Changing a nanobody against a PilZ domain-containing protein

The target was a PilZ domain-containing protein from Pseudidiomarina.

Target sequence: MATKRLNIDTEEQLRRAYMPFIKQGALFVATDDPYKLGDELTLVVRLPEDTEDTLVKGTVVWLSPATASTSDLRGIGVQFRDDKSHLRNRIETKLGNFGESASPTATM

Starting nanobody, numbered sequentially along its chain: QVQLQESGGGSVQAGGSLRLSCVASGSIFIINLMDWYRQAPGKQRELVAGIDSVGRTVYGDFVKGRFTISRDNAKNTVYLQMDSLKPEDTAVYYCAALILLPSDTLQEYWGHGTQVTVSS

Predicted structure:
Amino acid sequence: MATKRLNIDTEEQLRRAYMPFIKQGALFVATDDPYKLGDELTLVVRLPEDTEDTLVKGTVVWLSPATASTSDLRGIGVQFRDDKSHLRNRIETKLGNFGESASPTATM
Amino acid sequence: QVQLQESGGGSVQAGGSLRLSCVASGSIFIINLMDWYRQAPGKQRELVAGIDSVGRTVYGDFVKGRFTISRDNAKNTVYLQMDSLKPEDTAVYYCAALILLPSDTLQEYWGHGTQVTVSS
């Protein structure tokens, strides 16, 4: 089982990495490392403006093929499992609080 | 292949309104993000508004409540309602999308842009 660090410096980077359409939430992790669907790993995530890391266990539910057009779009989608640190809720809060005059809607 | 097509640009007097549309077509599994950017001559491109797959929106600071982004998932279409337009809003507006293809490839696509011109 691998451990992957994911430092997300800006709310825009977070918005692009976060996959809200996946149940329980997921993050895109850019990597050239080999993975298979169902592989388990630990993410060490630093969210924008946070001073501490957040750990979450996840399962690879999605793989970019090696032929993806750019290296920053090659990687894996990691679905959160056993989210004891409430990473999903912290991401949702940061994305809902960004933007000056935004009227965020969590509904579809 | 996936294409983004903008429409609805044009000329309007200050204080007027325009509605931009962007349609994504092609072989698409999920559209994660659909965003509007703009670029005026001599300026860097900047985010105007964005909307994700669950309807969460963001806006550039300069919007100040004047623009509203919305999304019709059944039509793979994003809209930008622009009200209270100012001459400073004159720019080429680009649609951009972050799309998951059926091949499990995550790709970024851009439209060709539509001109918005606001006369004082």

All structures and binding effects here were computed, not measured, and may be mistaken.

1. The first variant made three changes in the binder's CDR2, S53G, V54F and T57L, and ranked far lower than the start. Binder S53 and V54 had rested against F21 and P20 in a target loop, while T57 was peripheral. The variant could not be placed reliably. Removing one side chain and enlarging its neighbour may have spoiled the fit to that loop.

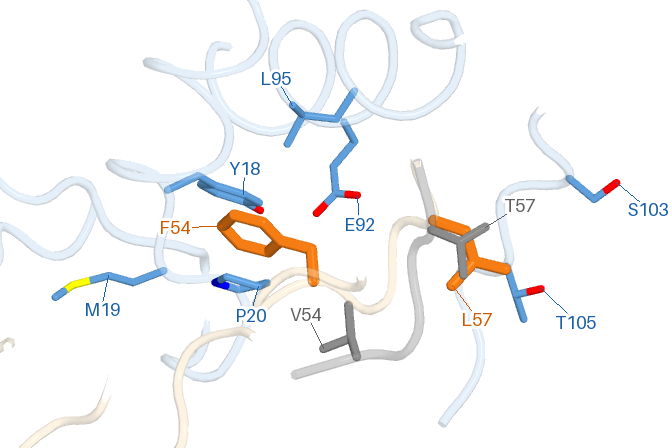
V54F and T57L are laid onto the earlier pose near target P20, E92 and L95, with old side chains gray, new ones orange and target residues blue. Each close-up shows one of several predicted models, with close polar atoms joined by dashes; only those that persist from model to model count as bonds in the text.

2. With L100F, T105G and L106R in CDR3, the binder was predicted to bind far more tightly. L100 had met only target W62, whereas phenylalanine reached M19, F21, F28 and W62, a hydrophobic group well suited to an aromatic ring. G105 largely gave up threonine's contacts with target P65 and A68. R106 lost leucine's contacts with target W62 and L73 but kept F28 and hydrogen-bonded to the backbone of R16. The pose shifted, and binder F29 also met W62. All three changes were carried forward, sharing the credit.

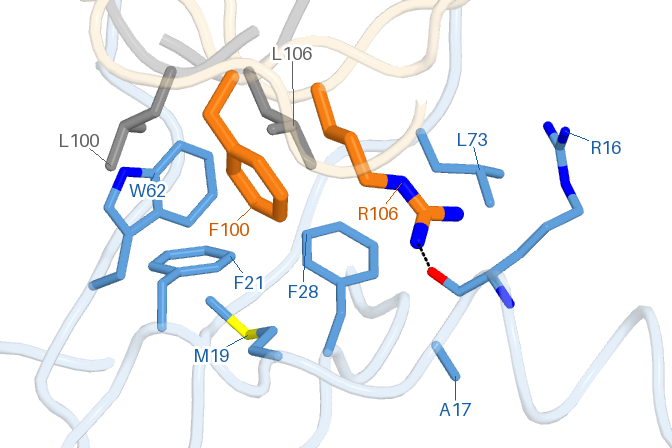
L100F and L106R are shown with target R16, M19, F21, F28 and W62.

3. I30N in CDR1 and S103P in CDR3 scored far below the best design so far, and no dependable pose emerged. Binder I30 had lain against target F21, a ring that polar asparagine would suit less well. Binder S103 had made a backbone hydrogen bond to target T67, which proline, rigid and lacking an amide hydrogen, could have disturbed.

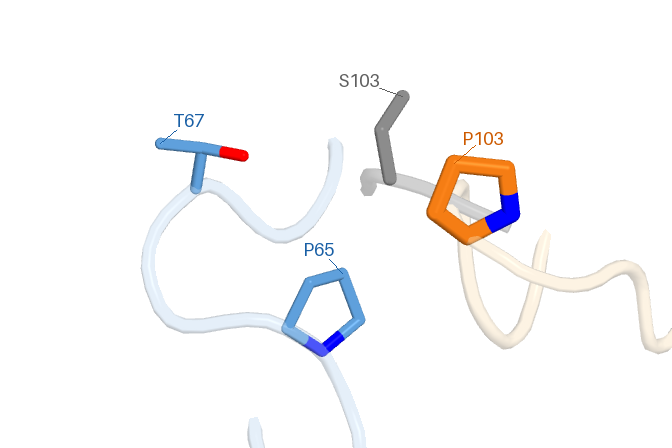
S103P is shown beside target P65 and T67.

4. The CDR3 pair L98Y and F100R was predicted to bind far more weakly. Binder L98 had leaned on target R16, and F100 had occupied the hydrophobic patch around W62. The new contacts could not be established, but a charge among those nonpolar side chains was a plausible cost, as was crowding by tyrosine.

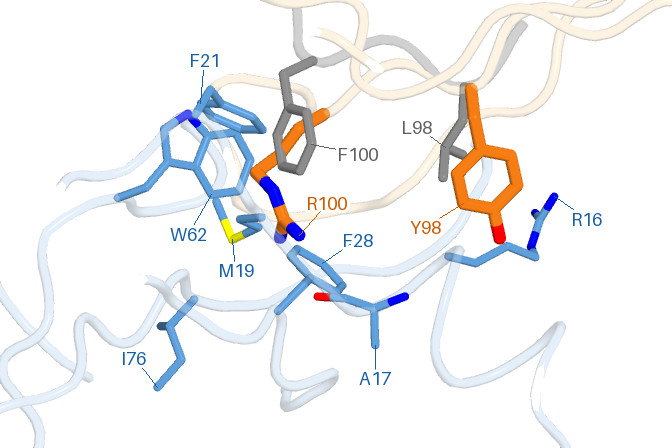
L98Y and F100R are laid onto the earlier pose near target R16, M19, F21, F28 and W62.

5. Combining S53G with G105T ranked far lower. Glycine lost serine's contact with target F21, while the restored threonine touched target A68. The pose moved, and despite new backbone hydrogen bonds to target W62 and S64, binder N32 lost its bond to the Y18 backbone and F100 left F28. The new contacts apparently did not repay those losses.

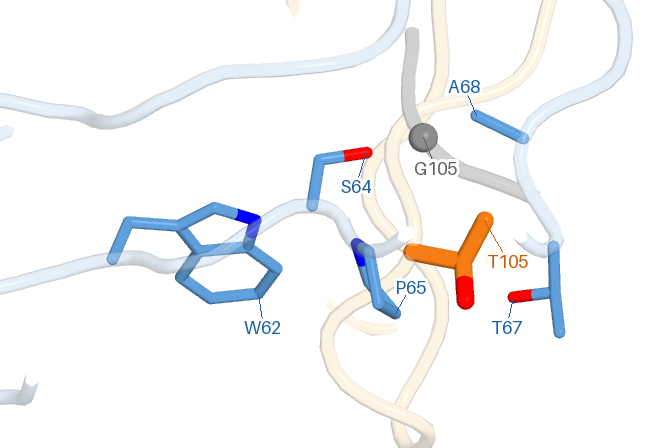
G105T is shown with target W62, S64, P65 and A68.

6. P102R and R106L, both in CDR3, were predicted to bind worse. Binder P102 had only grazed target P65, and arginine found no lasting partner. Leucine at 106 still met target F28 but could not supply the hydrogen bond to the R16 backbone, a possible reason for the decline. The pose also shifted, taking binder F100 off F28.

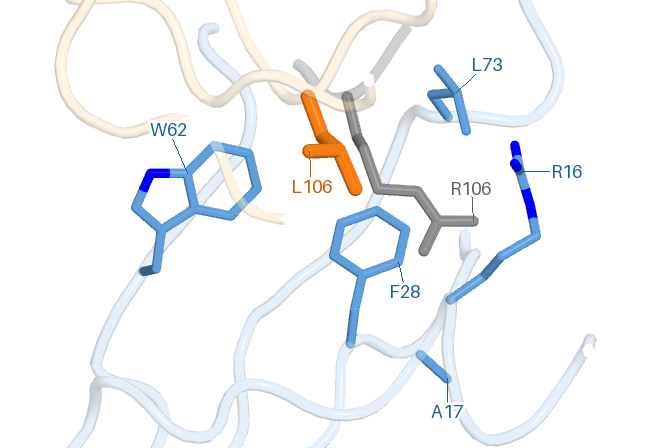
R106L is shown with target R16, F28, W62 and L73.

7. The variant with S53G, G105T and E108A scored far below the best design so far and had no reliable placement. Alanine removed the charge behind the salt bridge from binder E108 to target R16. The other two changes had already fared poorly together, however, so the cost of losing that bridge could not be separated out.

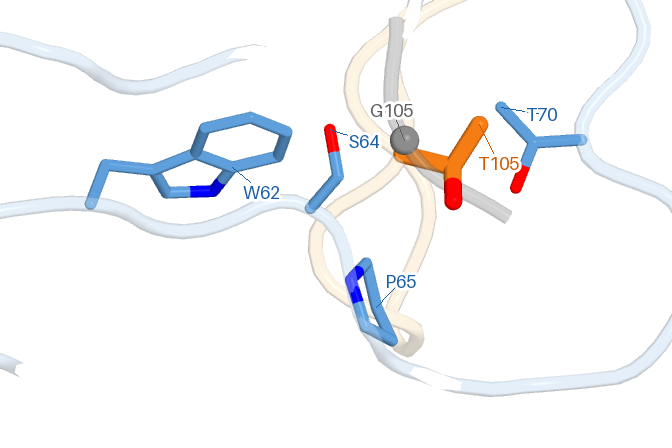
G105T is laid onto the earlier pose near target W62, S64 and P65.

8. N32L in CDR1 with R106K was predicted to destabilize the complex greatly, and the pose was uncertain. Both original residues had hydrogen-bonded to the target backbone, N32 at Y18 and R106 at R16. Leucine has no polar group for this, and lysine keeps the charge but lacks arginine's reach and its broad array of hydrogen-bond donors. Either could have mattered.

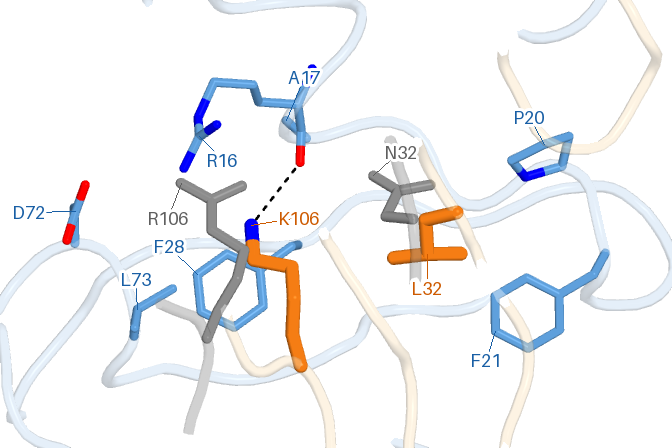
N32L and R106K are shown with target R16, P20, F21 and F28.

9. I30L and P102A ranked lower. Leucine touched target F21 as isoleucine had, and alanine lost only a marginal contact with target P65. Binder F29 also came away from target W62. These small differences did not clearly explain the result, though proline may have helped to shape CDR3.

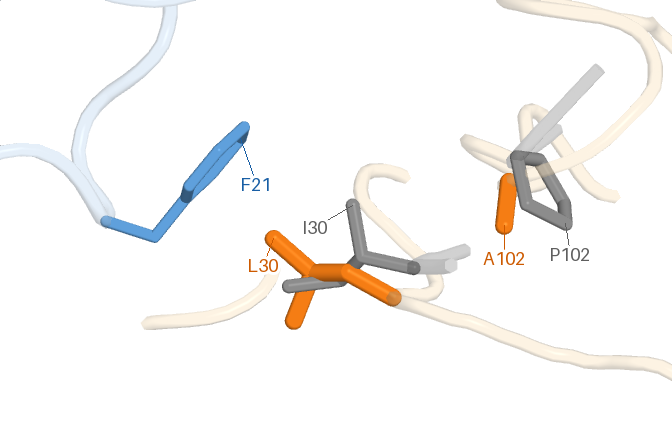
I30L and P102A are shown with target F21.

10. D52N in CDR2 and E108D in CDR3 scored above the best design so far, and both were kept. Position 52 lost its charge and still only brushed target P20, while the shorter acid at 108 preserved the salt bridge with target R16. Binder F100 lost target F28, and R106 came close to the like charge of R16, so the contacts offered no clear reason for the gain.

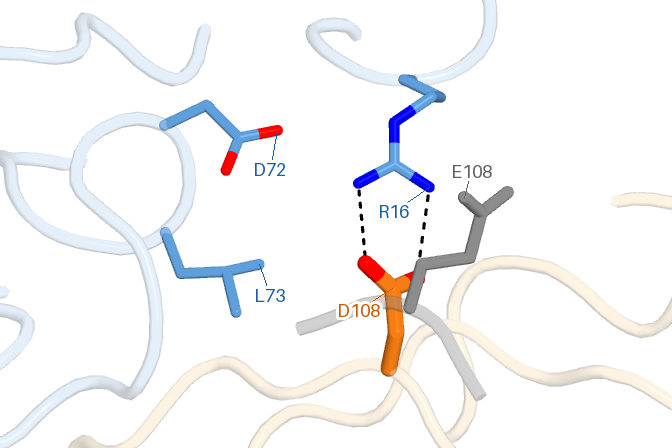
E108D is shown with target R16, D72 and L73.

11. With G105P and D108S, the binder was predicted to bind far worse. Proline added contacts with target P65 and L73, but serine reduced the salt bridge with target R16 to a hydrogen bond, and binder S53 slipped off target F21. The missing charge may have been costly, or proline may have restricted a backbone that glycine had left free.

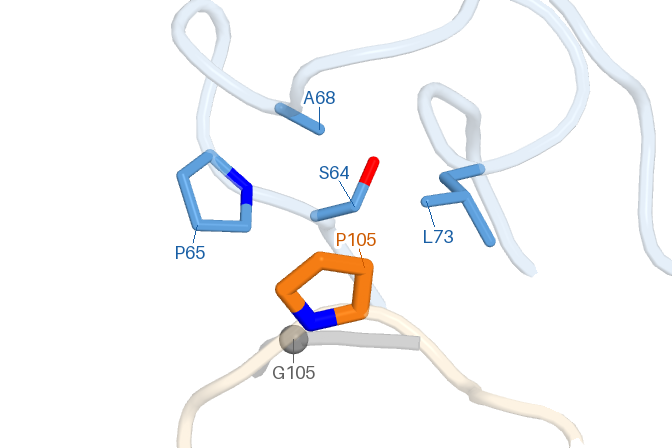
G105P is shown with target S64, P65, A68 and L73.

12. N32H, together with V58P in CDR2, ranked far lower. Histidine kept the bond to the target's Y18 backbone and the contact with F21, and also reached R16. Proline, however, loosened valine's hold on target R15 and F98. Binder F100 and Q107 gained contacts with target F28 and L73, respectively, so the contacts explained the drop only in part; proline may also have strained the binder's backbone.

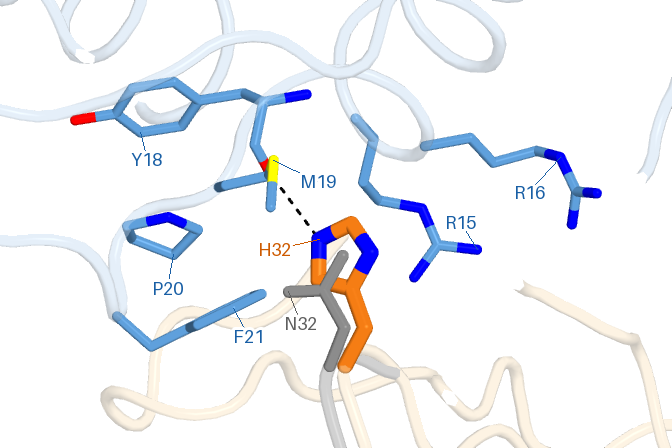
N32H is shown with target R15, R16, Y18 and F21.

13. Two returns to starting residues, F100L and D108E, were predicted to bind more weakly. Glutamate retained the salt bridge with target R16. Leucine still touched target F21 and W62 but no longer reached M19, suggesting that the larger ring had filled this patch better, although the acid's length could also have contributed.

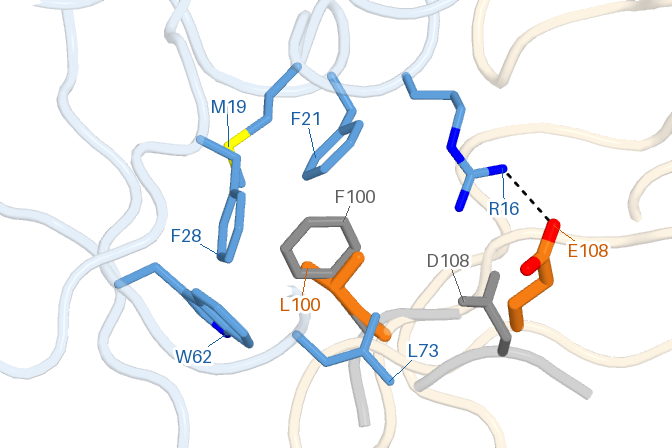
F100L and D108E are shown with target R16, M19, F21 and W62.

14. F29I and L33N in CDR1, plus S53R, scored far below the best design so far. Isoleucine lost phenylalanine's contact with target W62. Asparagine scarcely reached target R15 and R16, whose long side chains had given leucine a surface to lie on. Arginine at 53 still met target F21, and binder F100 regained F28. The thinner hydrophobic contact from CDR1 was a plausible cause.

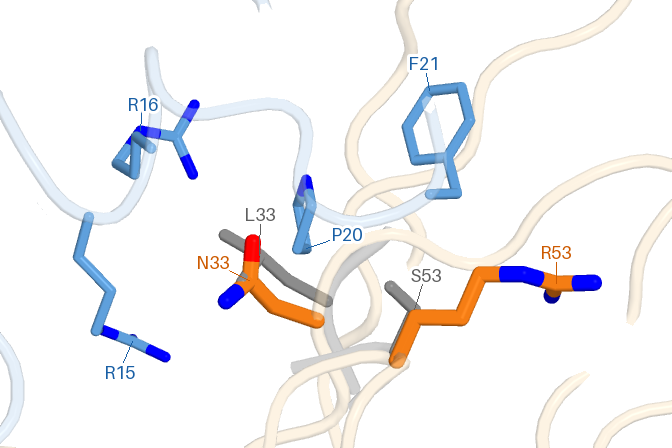
L33N and S53R are shown with target R15, R16, P20 and F21.

15. The neighbouring CDR3 changes F100K and L101W were predicted to destabilize the complex severely, leaving no trustworthy pose. Like arginine earlier, lysine put a charge in place of the ring that had met target M19, F21 and W62. Binder L101 had only skimmed W62, and there may have been no room for tryptophan.

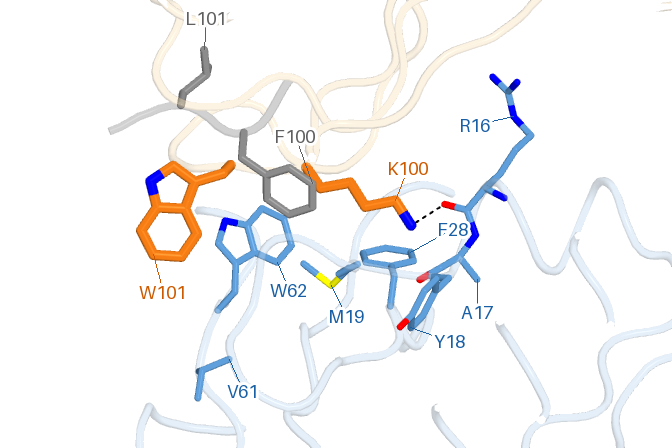
F100K and L101W are shown with target M19, F28 and W62.

16. N32V and R106F ranked far lower. Valine lost the bond to the target's Y18 backbone and most of the contact with F21. Phenylalanine met target M19 and F28 but gave up arginine's hydrogen bonds to the R16 and D72 backbone. The pose shifted: binder P102 gained a backbone bond to target W62, while F29, S53 and R56 lost their partners, target W62, F21 and E92. Nonpolar contact seemed a poor substitute for the hydrogen bonds.

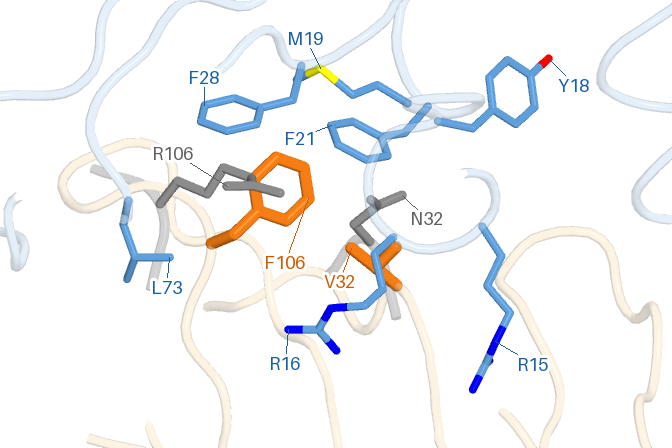
N32V and R106F are shown with target R16, Y18, M19, F21 and F28.

17. V58A with R106V was predicted to bind much more weakly. Alanine kept target F98 but fell short of R15. Valine at 106 touched target F28, W62 and L73, again without arginine's hydrogen bonds, and binder F29 left W62. Removing the like charge beside target R16 was evidently not enough to offset the losses.

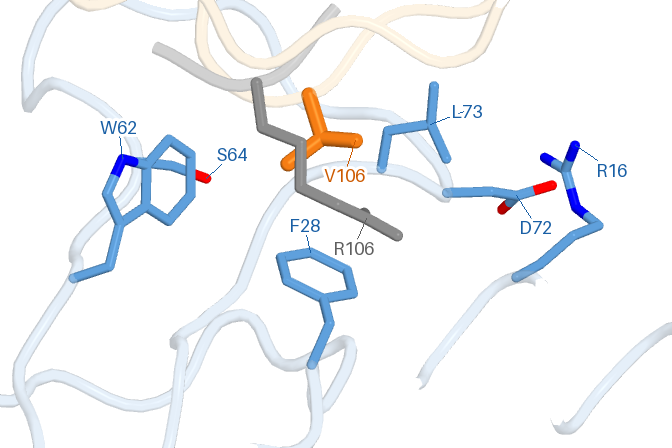
R106V is shown with target R16, F28, W62, D72 and L73.

18. Y59S in CDR2 and L101G in CDR3 scored above the best design so far and were retained. Both positions stayed at the fringe: the light touch at 59 moved from target S103 to G99 and S101, and that at 101 from target W62 to P65. Binder F29 lost W62. The contacts did not account for the gain, though less bulk or a freer loop may have helped.

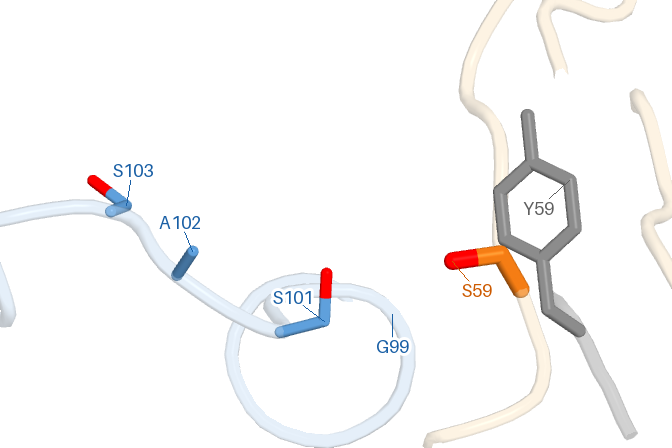
Y59S is shown with target G99, S101, A102 and S103.

That variant was the best overall. It carried D52N, Y59S, L100F, L101G, T105G, L106R and E108D, ranked far higher than the start, and had a confidently predicted interface.

Final sequence: QVQLQESGGGSVQAGGSLRLSCVASGSIFIINLMDWYRQAPGKQRELVAGINSVGRTVSGDFVKGRFTISRDNAKNTVYLQMDSLKPEDTAVYYCAALIFGPSDGRQDYWGHGTQVTVSS

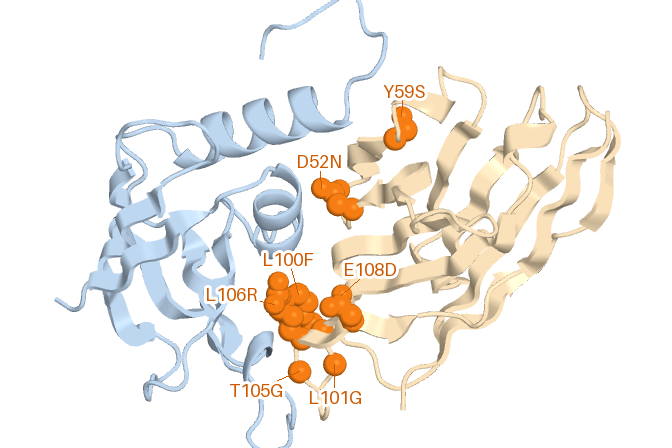
The final complex is shown with the target pale blue, the binder pale orange and the side chains that differ from the start as orange spheres.

For this target, the predictions favored an aromatic ring at binder position 100, against target M19, F21 and W62. Binder I30, N32, S53 and V54 covered the target loop from Y18 to F21, with N32 bonding to its backbone, and hydrophobic L33, V58 and L98 lay along the helix bearing R15 and R16. Charges had particular places: binder acids at 35 and 108 faced target R15 and R16, binder R56 faced target E92, and arginine at 106 combined contact with target F28 and a hydrogen bond to the R16 backbone. Binder S103 added a backbone bond to target T67, while small residues were favored at 59, 101 and 105.

The predictions disfavored variants with a positive charge at binder position 100, glycine at 53, no acid at 108, or replacements for N32, V58 or R106, even when new contacts appeared. Because every variant combined changes, these preferences remained inferences about individual positions.